# Substitutions in a nanobody designed against a DUF3022 domain-containing protein

Target, the DUF3022 domain-containing protein of the Burkholderia cepacia complex: MTVMPERSQRVAELEHALAISFPSQSTVVVHADDASGRLTINVSWVRVPSDDDAREWRCSVDMRFDADVIERYATLDTADRLRVRTQLCDRAR

Starting nanobody, numbered sequentially along the chain: QVQLVESGGGSVQAGGSLRLSCAASGSFNGITMMGWFRQAPGKEREGVAALNLKGGATYYANSVKGRFTVSLDNAKNTVYLQMNSLKPEDTALYYCAAQVKYELEGDPNFQMLYWGQGTQVTVSA

Predicted structure:
């Protein structure tokens, strides 16, 4: 376990929650815009087609967090941060 | 949740036309915009055309104005991109995207942008 600055720890929490919410072959990429303080998290994964011969479907979603959203998340207690992460993962999936 | 499937790509000679389709499926509420982006090799992805689902306003990149038309079929949850007078510089992988807004911790402007897998358009000189 690595000790990181508070903001980086909160972003890592979000990244980890997203990574474990999707099956294997998912990729989570975090992009931070230092000038605006905005954060974009991209999650991509593969959805296997059901009964047709169509190719595997590559799905992707970008989540855009304004700067104050990450700061507000960081001020929450542990239970409230978990609730937020759960909401976020449910919506992305 | 939201899944987007593009179709209609292909190869065409300059001056030709193609029509791209993007069918949206899955369970979602609150789609606010749908649109098209493209990415040529070695370049960043750029917006091409978009349609605001509230009010129906359309937006186009300057490079495609007058040649491309975006439209929506609400009954089929499908967005179209009609591409006319195609030029070699229009060659790219074209992606459909859908924007959905959610409230997150008191921020009513939190948004997710769902992407399709892309469909290739190739325009020969």

Every structure and effect on binding described here was computed rather than measured.

## D to Y at position 107 and M to K at position 112

In the binder's CDR3 loop, D107 lay against target V69, close to the like charges of D66 and D68. M112 packed against target V61, M63, R91 and A92. Taken as a whole, the mutant was predicted to bind far less tightly than the starting design, which remained the current lead. No reliable pose emerged. Lysine may have been ill-suited to the largely nonpolar site of M112, although the tyrosine could also have contributed.

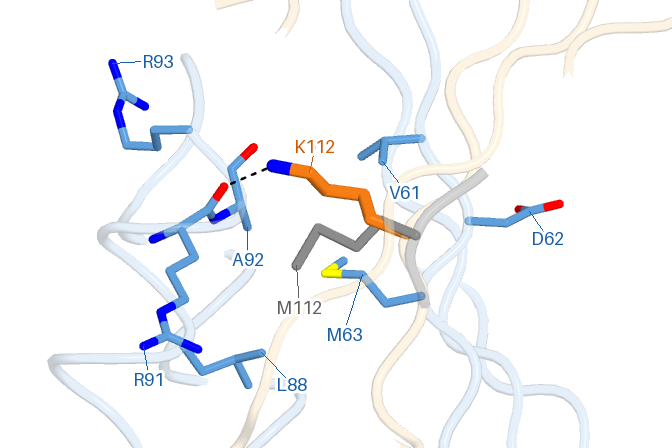
M to K at position 112 beside target V61, M63, R91 and A92, with the old side chain gray, the new one orange and target residues blue. In every panel, a dashed line is a polar contact in that particular model; a bond that most other predictions lack is treated as absent in the text.

## Y to F at position 102 and L to Y at position 113

Binder Y102 rested on target R91, and L113 shared a backbone hydrogen bond with D62 in a target strand. With both substitutions in place, predicted binding was stronger, and the mutant became the current lead. F102 retained the R91 contact without a hydroxyl. Y113 kept the backbone bond and added packing against target R64, plausibly helping because aromatic rings lie favorably against arginine. The binder's N-terminal framework also gained contacts with target W45, R47 and C59.

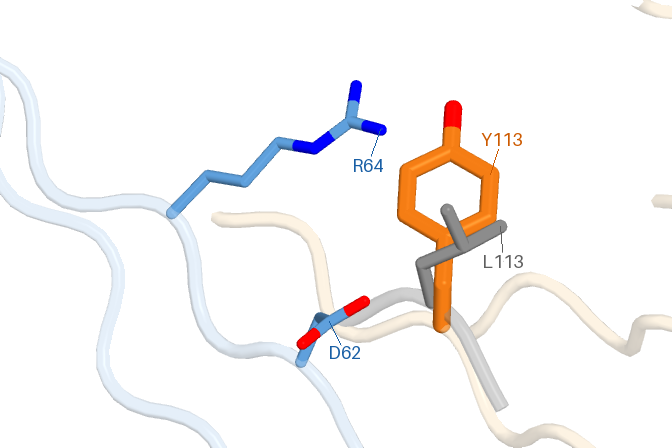
L to Y at position 113, with target D62 and R64.

## E to H at position 103 and Y to K at position 113

The backbone of binder E103 bonded to target Q87, while Y113 paired with D62 and lay against R64. The computed effect on binding was strongly unfavorable, and the current lead was kept. The mutant could not be placed with confidence. Lysine at 113 would have exchanged a ring for a positive charge beside target R64, suggesting repulsion, but the histidine was not tested separately.

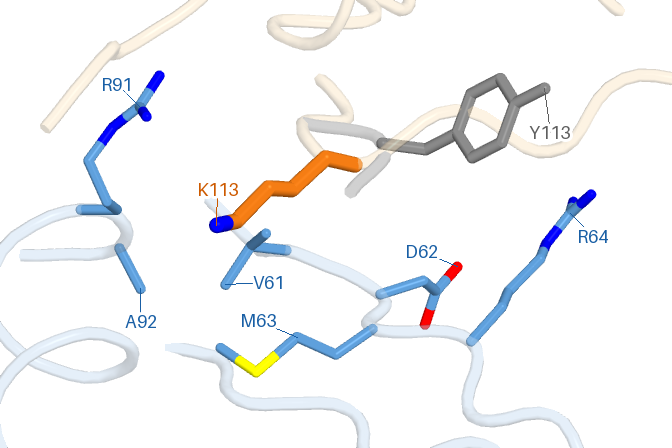
Y to K at position 113, overlaid on the earlier design's pose near target D62 and R64.

## V to Y at position 100 and F to I at position 110

Binder V100 only grazed target R91, and F110 packed against R64, F65 and L88. With these substitutions, the target was predicted to be engaged better than by the current lead, and both were carried forward. Y100 packed against R91, while I110 contacted F65, V69 and L88. The pose shifted, bringing binder F102 onto target Q87 and L88, and binder L104 onto R72. The compact, branched isoleucine may have let the loop settle against the target helices, although neither substitution was isolated.

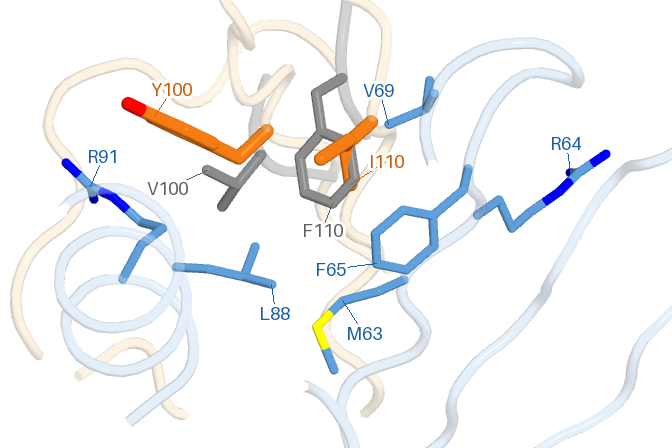
F to I at position 110 and V to Y at position 100, with target F65, V69, L88 and R91.

## Y to N at position 113 and Y to L at position 114

Binder Y113 lay against target R64, and Y114 packed on V61 while hydrogen-bonding to the R91 backbone. Comparison with the current lead gave a much worse prediction, and the mutant was dropped. N113 preserved the backbone bond to D62 but lost the R64 packing, and L114 scarcely reached S60 and V61. Backbone pairing was apparently insufficient without the rings covering this target strand.

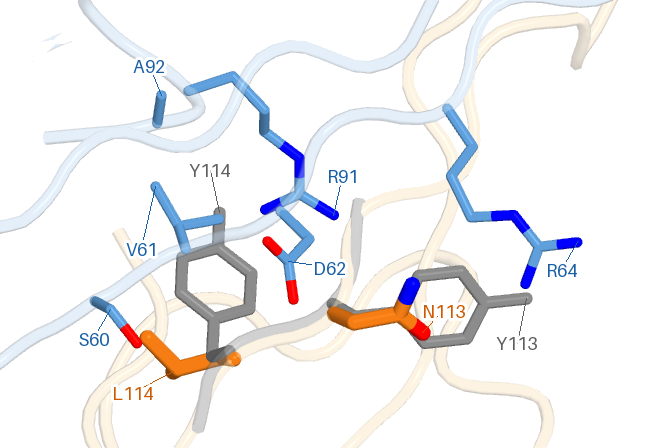
Y to N at position 113 and Y to L at position 114, with target S60, V61, D62 and R64.

## Y to Q at position 113 and Y to N at position 114

The same binder tyrosines, which covered target R64 and V61, were both replaced by amides. This form of the binder was predicted to grip far less tightly and was not retained. It yielded no dependable pose. Smaller polar side chains probably could not supply the broad packing surface of the rings.

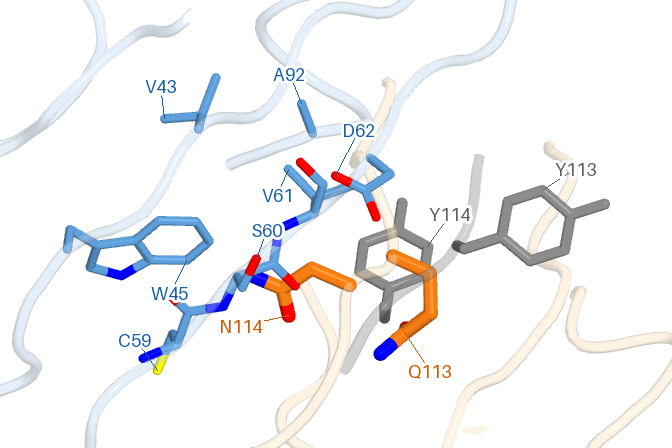
Y to Q at position 113 and Y to N at position 114, overlaid on the earlier design's pose near target S60, V61 and D62.

## L to I at position 104 and I to G at position 110

Binder L104 packed against target R72, Y73 and V84, and I110 against F65, V69 and L88. As a pair, the substitutions were predicted to bind the target far less tightly than the current lead, which stood. I104 retained only V84, G110 made little contact, and binder E105 exchanged its salt bridge with target R72 for one with R83. Glycine probably left a hydrophobic patch unfilled and loosened the loop, while isoleucine's earlier branching may have shortened the reach of position 104.

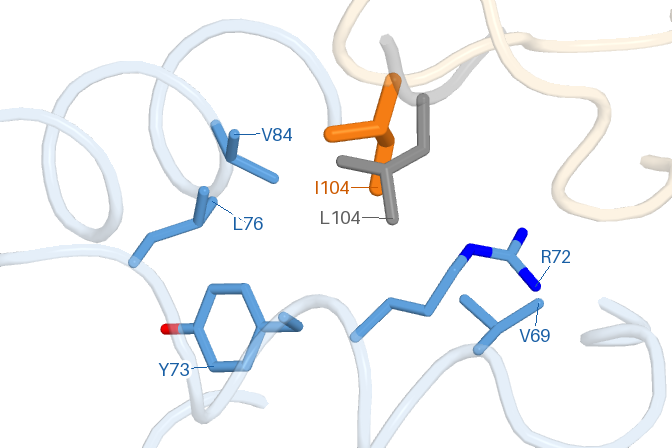
L to I at position 104, with target R72, Y73 and V84.

## N to V at position 109 and I to L at position 110

Binder N109 paired with the backbone of target D66 and packed against D66 and V69, while I110 touched F65, V69 and L88. With both replaced, modelled binding was much weaker, leaving the current lead unchanged. V109 kept the backbone bond but lost the packing on D66. L110 left V69 for M63 and R64, resembling the earlier phenylalanine, and binder L104 lost target Y73. Side-chain shape therefore seemed to matter here, beyond hydrophobicity alone.

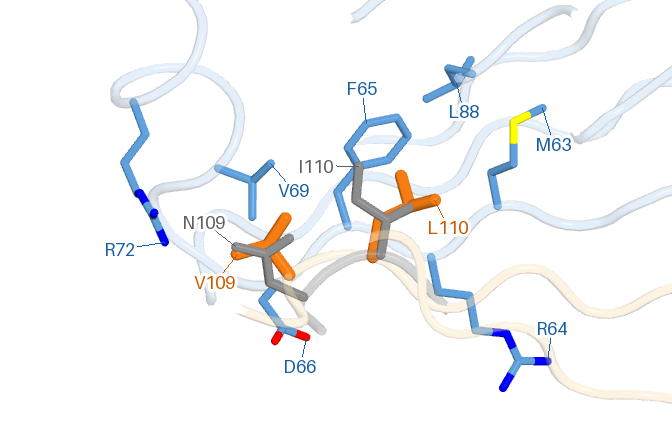
I to L at position 110 and N to V at position 109, with target M63, F65, D66, V69 and L88.

## Y to S at position 100 and Y to F at position 114

Binder Y100 rested on target R91, while Y114 contacted V61 and bonded to the R91 backbone. The predicted effect on binding was roughly neutral, so the current lead was retained. S100 hardly touched R91, although the backbone of binder K101 gained a bond to it. F114 packed against V61 and A92. Unless opposing effects cancelled, the ring at 114 mattered more than its hydroxyl, and the ring at 100 was dispensable.

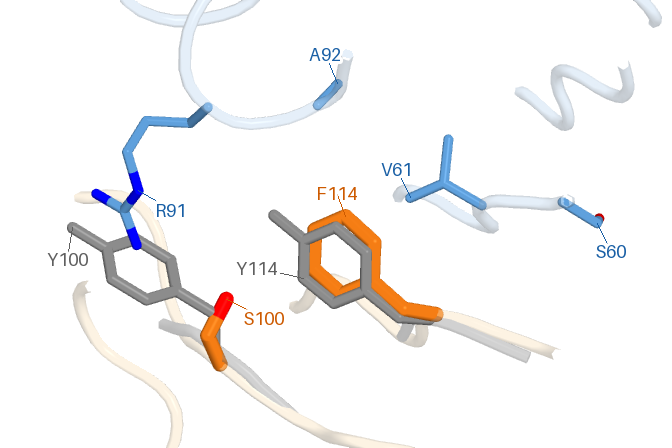
Y to F at position 114 and Y to S at position 100, with target V61, R91 and A92.

## F to A at position 102 and M to V at position 112

Binder F102 packed against target Q87, L88 and R91, and M112 against V61, M63, L88, R91 and A92. With the substitutions in place, the modelled target was engaged better, and this mutant became the current lead. Both smaller residues made only marginal contact, so local packing did not explain the gain. Elsewhere, binder Q1 gained packing on target F22 and W45 and a backbone bond with R93, and the Y114 hydrogen bond moved from R91 to A92. Removing bulk may have allowed the binder to seat differently.

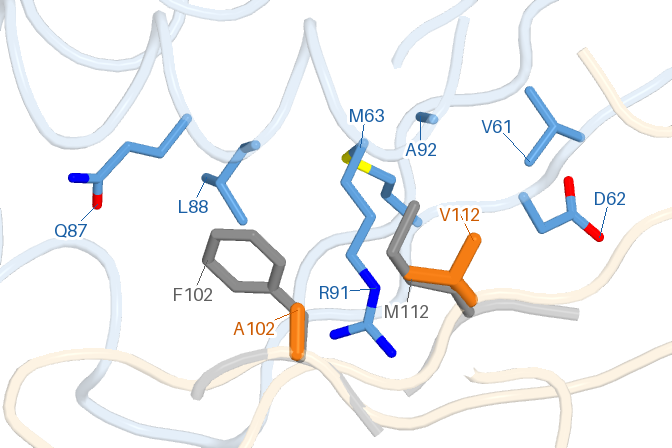
M to V at position 112 and F to A at position 102, with target V61, M63, L88 and R91.

## E to W at position 105 and Y to L at position 114

Binder E105 formed a salt bridge with target R72, and Y114 packed on V61 and bonded to the A92 backbone. Against the current lead, the prediction was far worse, and neither substitution was kept. No convincing pose was obtained. Tryptophan removed a charge complementary to R72 and leucine removed the ring at 114, either of which could have been responsible.

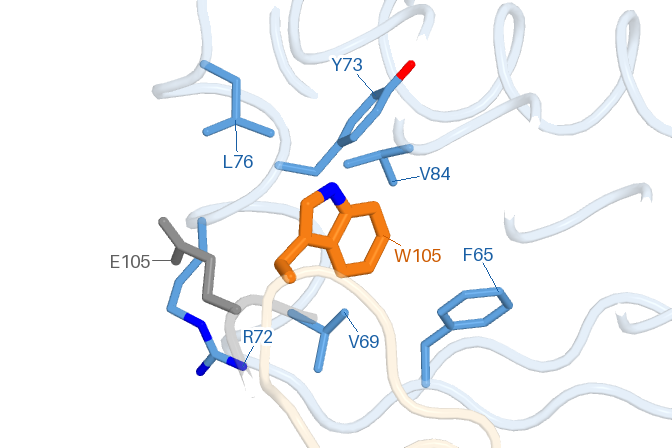
E to W at position 105, with target V69, R72, Y73 and L76.

## L to Y at position 104 and P to H at position 108

Binder L104 sat among target V69, R72, Y73 and V84, whereas P108 only brushed D66. This form of the binder was expected to hold the target much less tightly and was set aside. Its placement was uncertain. Tyrosine may have been too large for the leucine's site, and losing proline may have relaxed the loop's conformation.

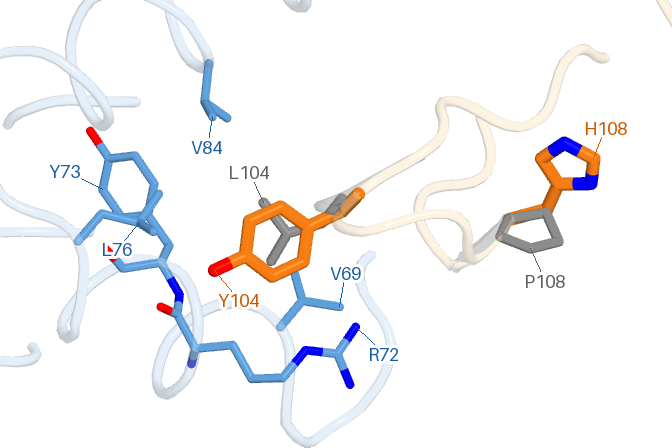
L to Y at position 104 and P to H at position 108, with target V69, R72, Y73 and V84.

## E to I at position 105 and Q to D at position 111

Binder E105 was paired with the charge of target R72. Q111 shared a backbone bond with R64 and also hydrogen-bonded to D66. Taken together, the substitutions gave far weaker predicted binding, and the current lead stayed. I105 packed against R72, Y73 and L76 but could not form the salt bridge. D111 kept the backbone bond and lost the bond to D66, whose negative charge it probably repelled. The added nonpolar contact apparently did not compensate.

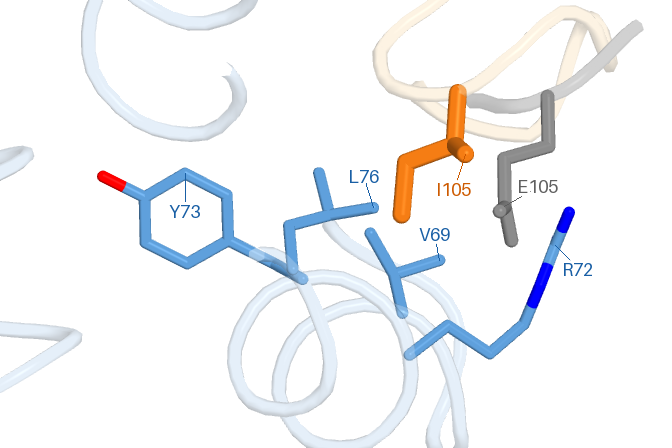
E to I at position 105, with target R72, Y73 and L76.

## Y to W at position 100 and Y to I at position 114

Binder Y100 lay on target R91, and Y114 contacted V61 and the A92 backbone. With both exchanged, computed binding was much weaker than for the current lead, which was kept. W100 packed against R91 and A92, but I114 made only slight contact with S60 and V61, and binder Q1 lost its bond with target R93. As with leucine, an aliphatic side chain seemed a poor replacement for the ring at 114, though tryptophan may have shared the blame.

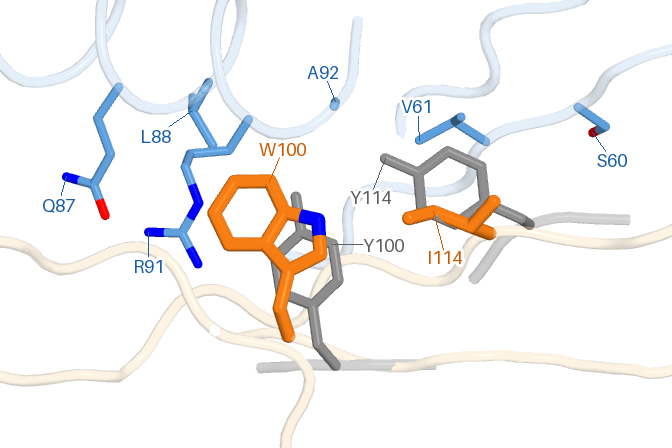
Y to W at position 100 and Y to I at position 114, with target S60, V61, R91 and A92.

## Y to D at position 100 and K to Y at position 101

Both binder residues contacted target R91, Y100 by packing and K101 through its backbone. The predicted effect was strongly unfavorable, and the mutant was discarded. D100 formed a salt bridge with R91 and Y101 preserved the backbone bond, so the local contacts offered little explanation. Binder Q1, however, lost target F22, W45 and R93, suggesting that the framework had been displaced.

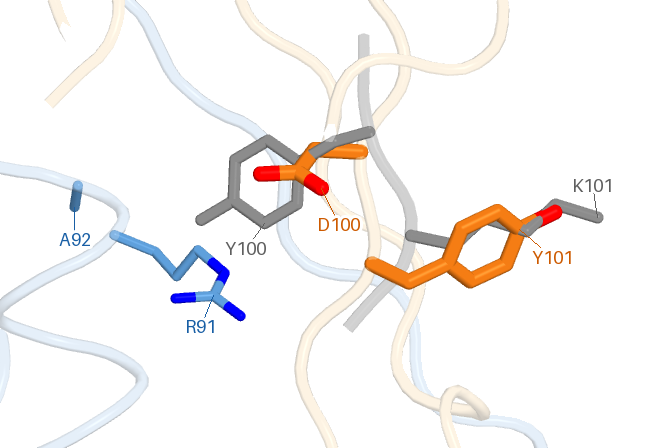
Y to D at position 100 and K to Y at position 101, with target R91 and A92.

## K to D at position 101 and Y to D at position 113

The backbone of binder K101 bonded to target R91, and Y113 paired with D62 while covering R64. With the aspartates in place, the target was predicted to be engaged far worse, and the current lead remained. D101 lost the R91 bond. D113 kept its backbone pairing and formed a salt bridge with R64, but several N-terminal framework contacts disappeared. Charge pairing may have been a poor exchange for ring packing, particularly beside acidic target D62.

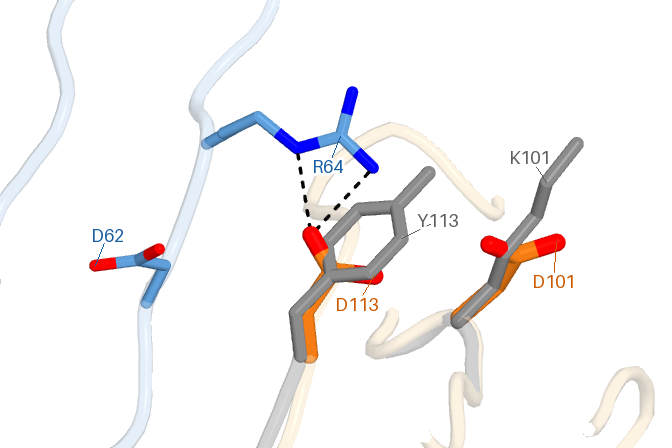
Y to D at position 113 and K to D at position 101, with target D62 and R64.

## E to Q at position 105 and D to G at position 107

Binder E105 and D107 both formed salt bridges with target R72. The comparison predicted much poorer binding than for the current lead, and the mutant was not adopted. No trustworthy pose was found. Neutralizing both acids probably removed an electrostatic anchor, and glycine may also have made the loop more flexible.

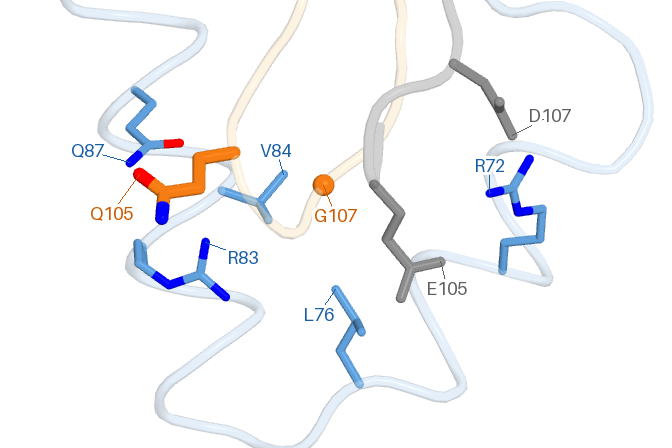
E to Q at position 105 and D to G at position 107, overlaid on the earlier design's pose near target R72, L76 and R83.

## N to K at position 109 and I to E at position 110

Binder N109 contacted target D66 and V69, and I110 occupied the patch formed by F65, V69 and L88. The charged form of the binder was predicted to grip far less tightly and was not carried forward. Its pose could not be assigned reliably. Burying glutamate against nonpolar residues would probably be costly, and lysine may have added repulsion from target R72.

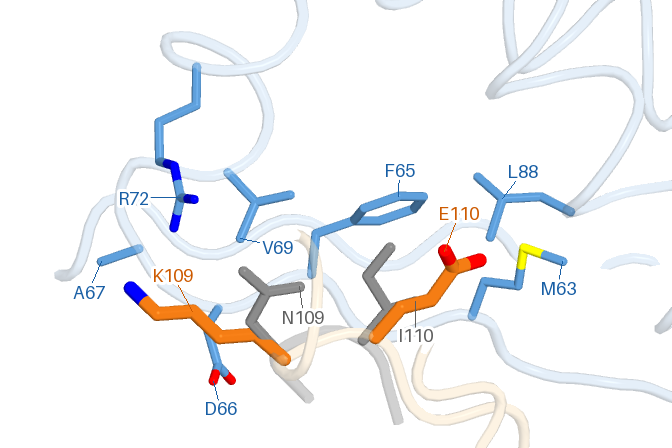
I to E at position 110 and N to K at position 109, overlaid on the earlier design's pose near target F65, D66, V69, R72 and L88.

## Final design and target preferences

The best design overall was the lead obtained with F to A at position 102 and M to V at position 112. It differed from the start by Y100, A102, I110, V112 and Y113, and was predicted to bind far better, with a confidently modelled interface.

Final sequence: QVQLVESGGGSVQAGGSLRLSCAASGSFNGITMMGWFRQAPGKEREGVAALNLKGGATYYANSVKGRFTVSLDNAKNTVYLQMNSLKPEDTALYYCAAQYKAELEGDPNIQVYYWGQGTQVTVSA

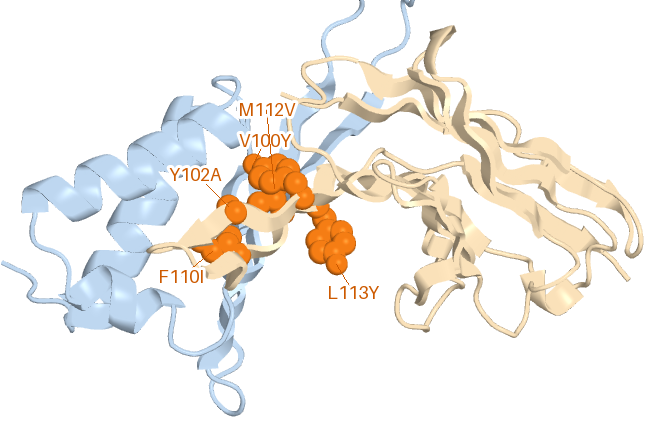
The final complex, with the target pale blue, the binder pale orange and side chains differing from the start as orange spheres.

The predictions favored a binder whose N109, Q111, Y113 and W115 paired their backbones with target D66, R64, D62 and S60. Along this stretch they favored aromatic rings at binder position 113, against target R64, and at 114, against V61, where phenylalanine also appeared acceptable. On the target helices they favored isoleucine at 110 against F65, V69 and L88, leucine at 104 against V69, R72, Y73 and V84, and acids at 105 and 107 beside R72. Small nonpolar residues were preferred at 102 and 112, while 100 accepted tyrosine or serine. The binder's framework completed the interface, with Q1, Q3, V5, E6 and Q117 contacting a target surface that included W45, R47, W57 and R93.

Because substitutions were made in pairs, these individual preferences remained inferences. The predictions argued against charges at 110 or 112, polar nonaromatic replacements at 113, loss of the ring at 114, reshaping the side chain at 104, and removal of the acids facing target R72. New salt bridges to target R64 or R91 did not rescue mutants that lost ring packing and framework contacts.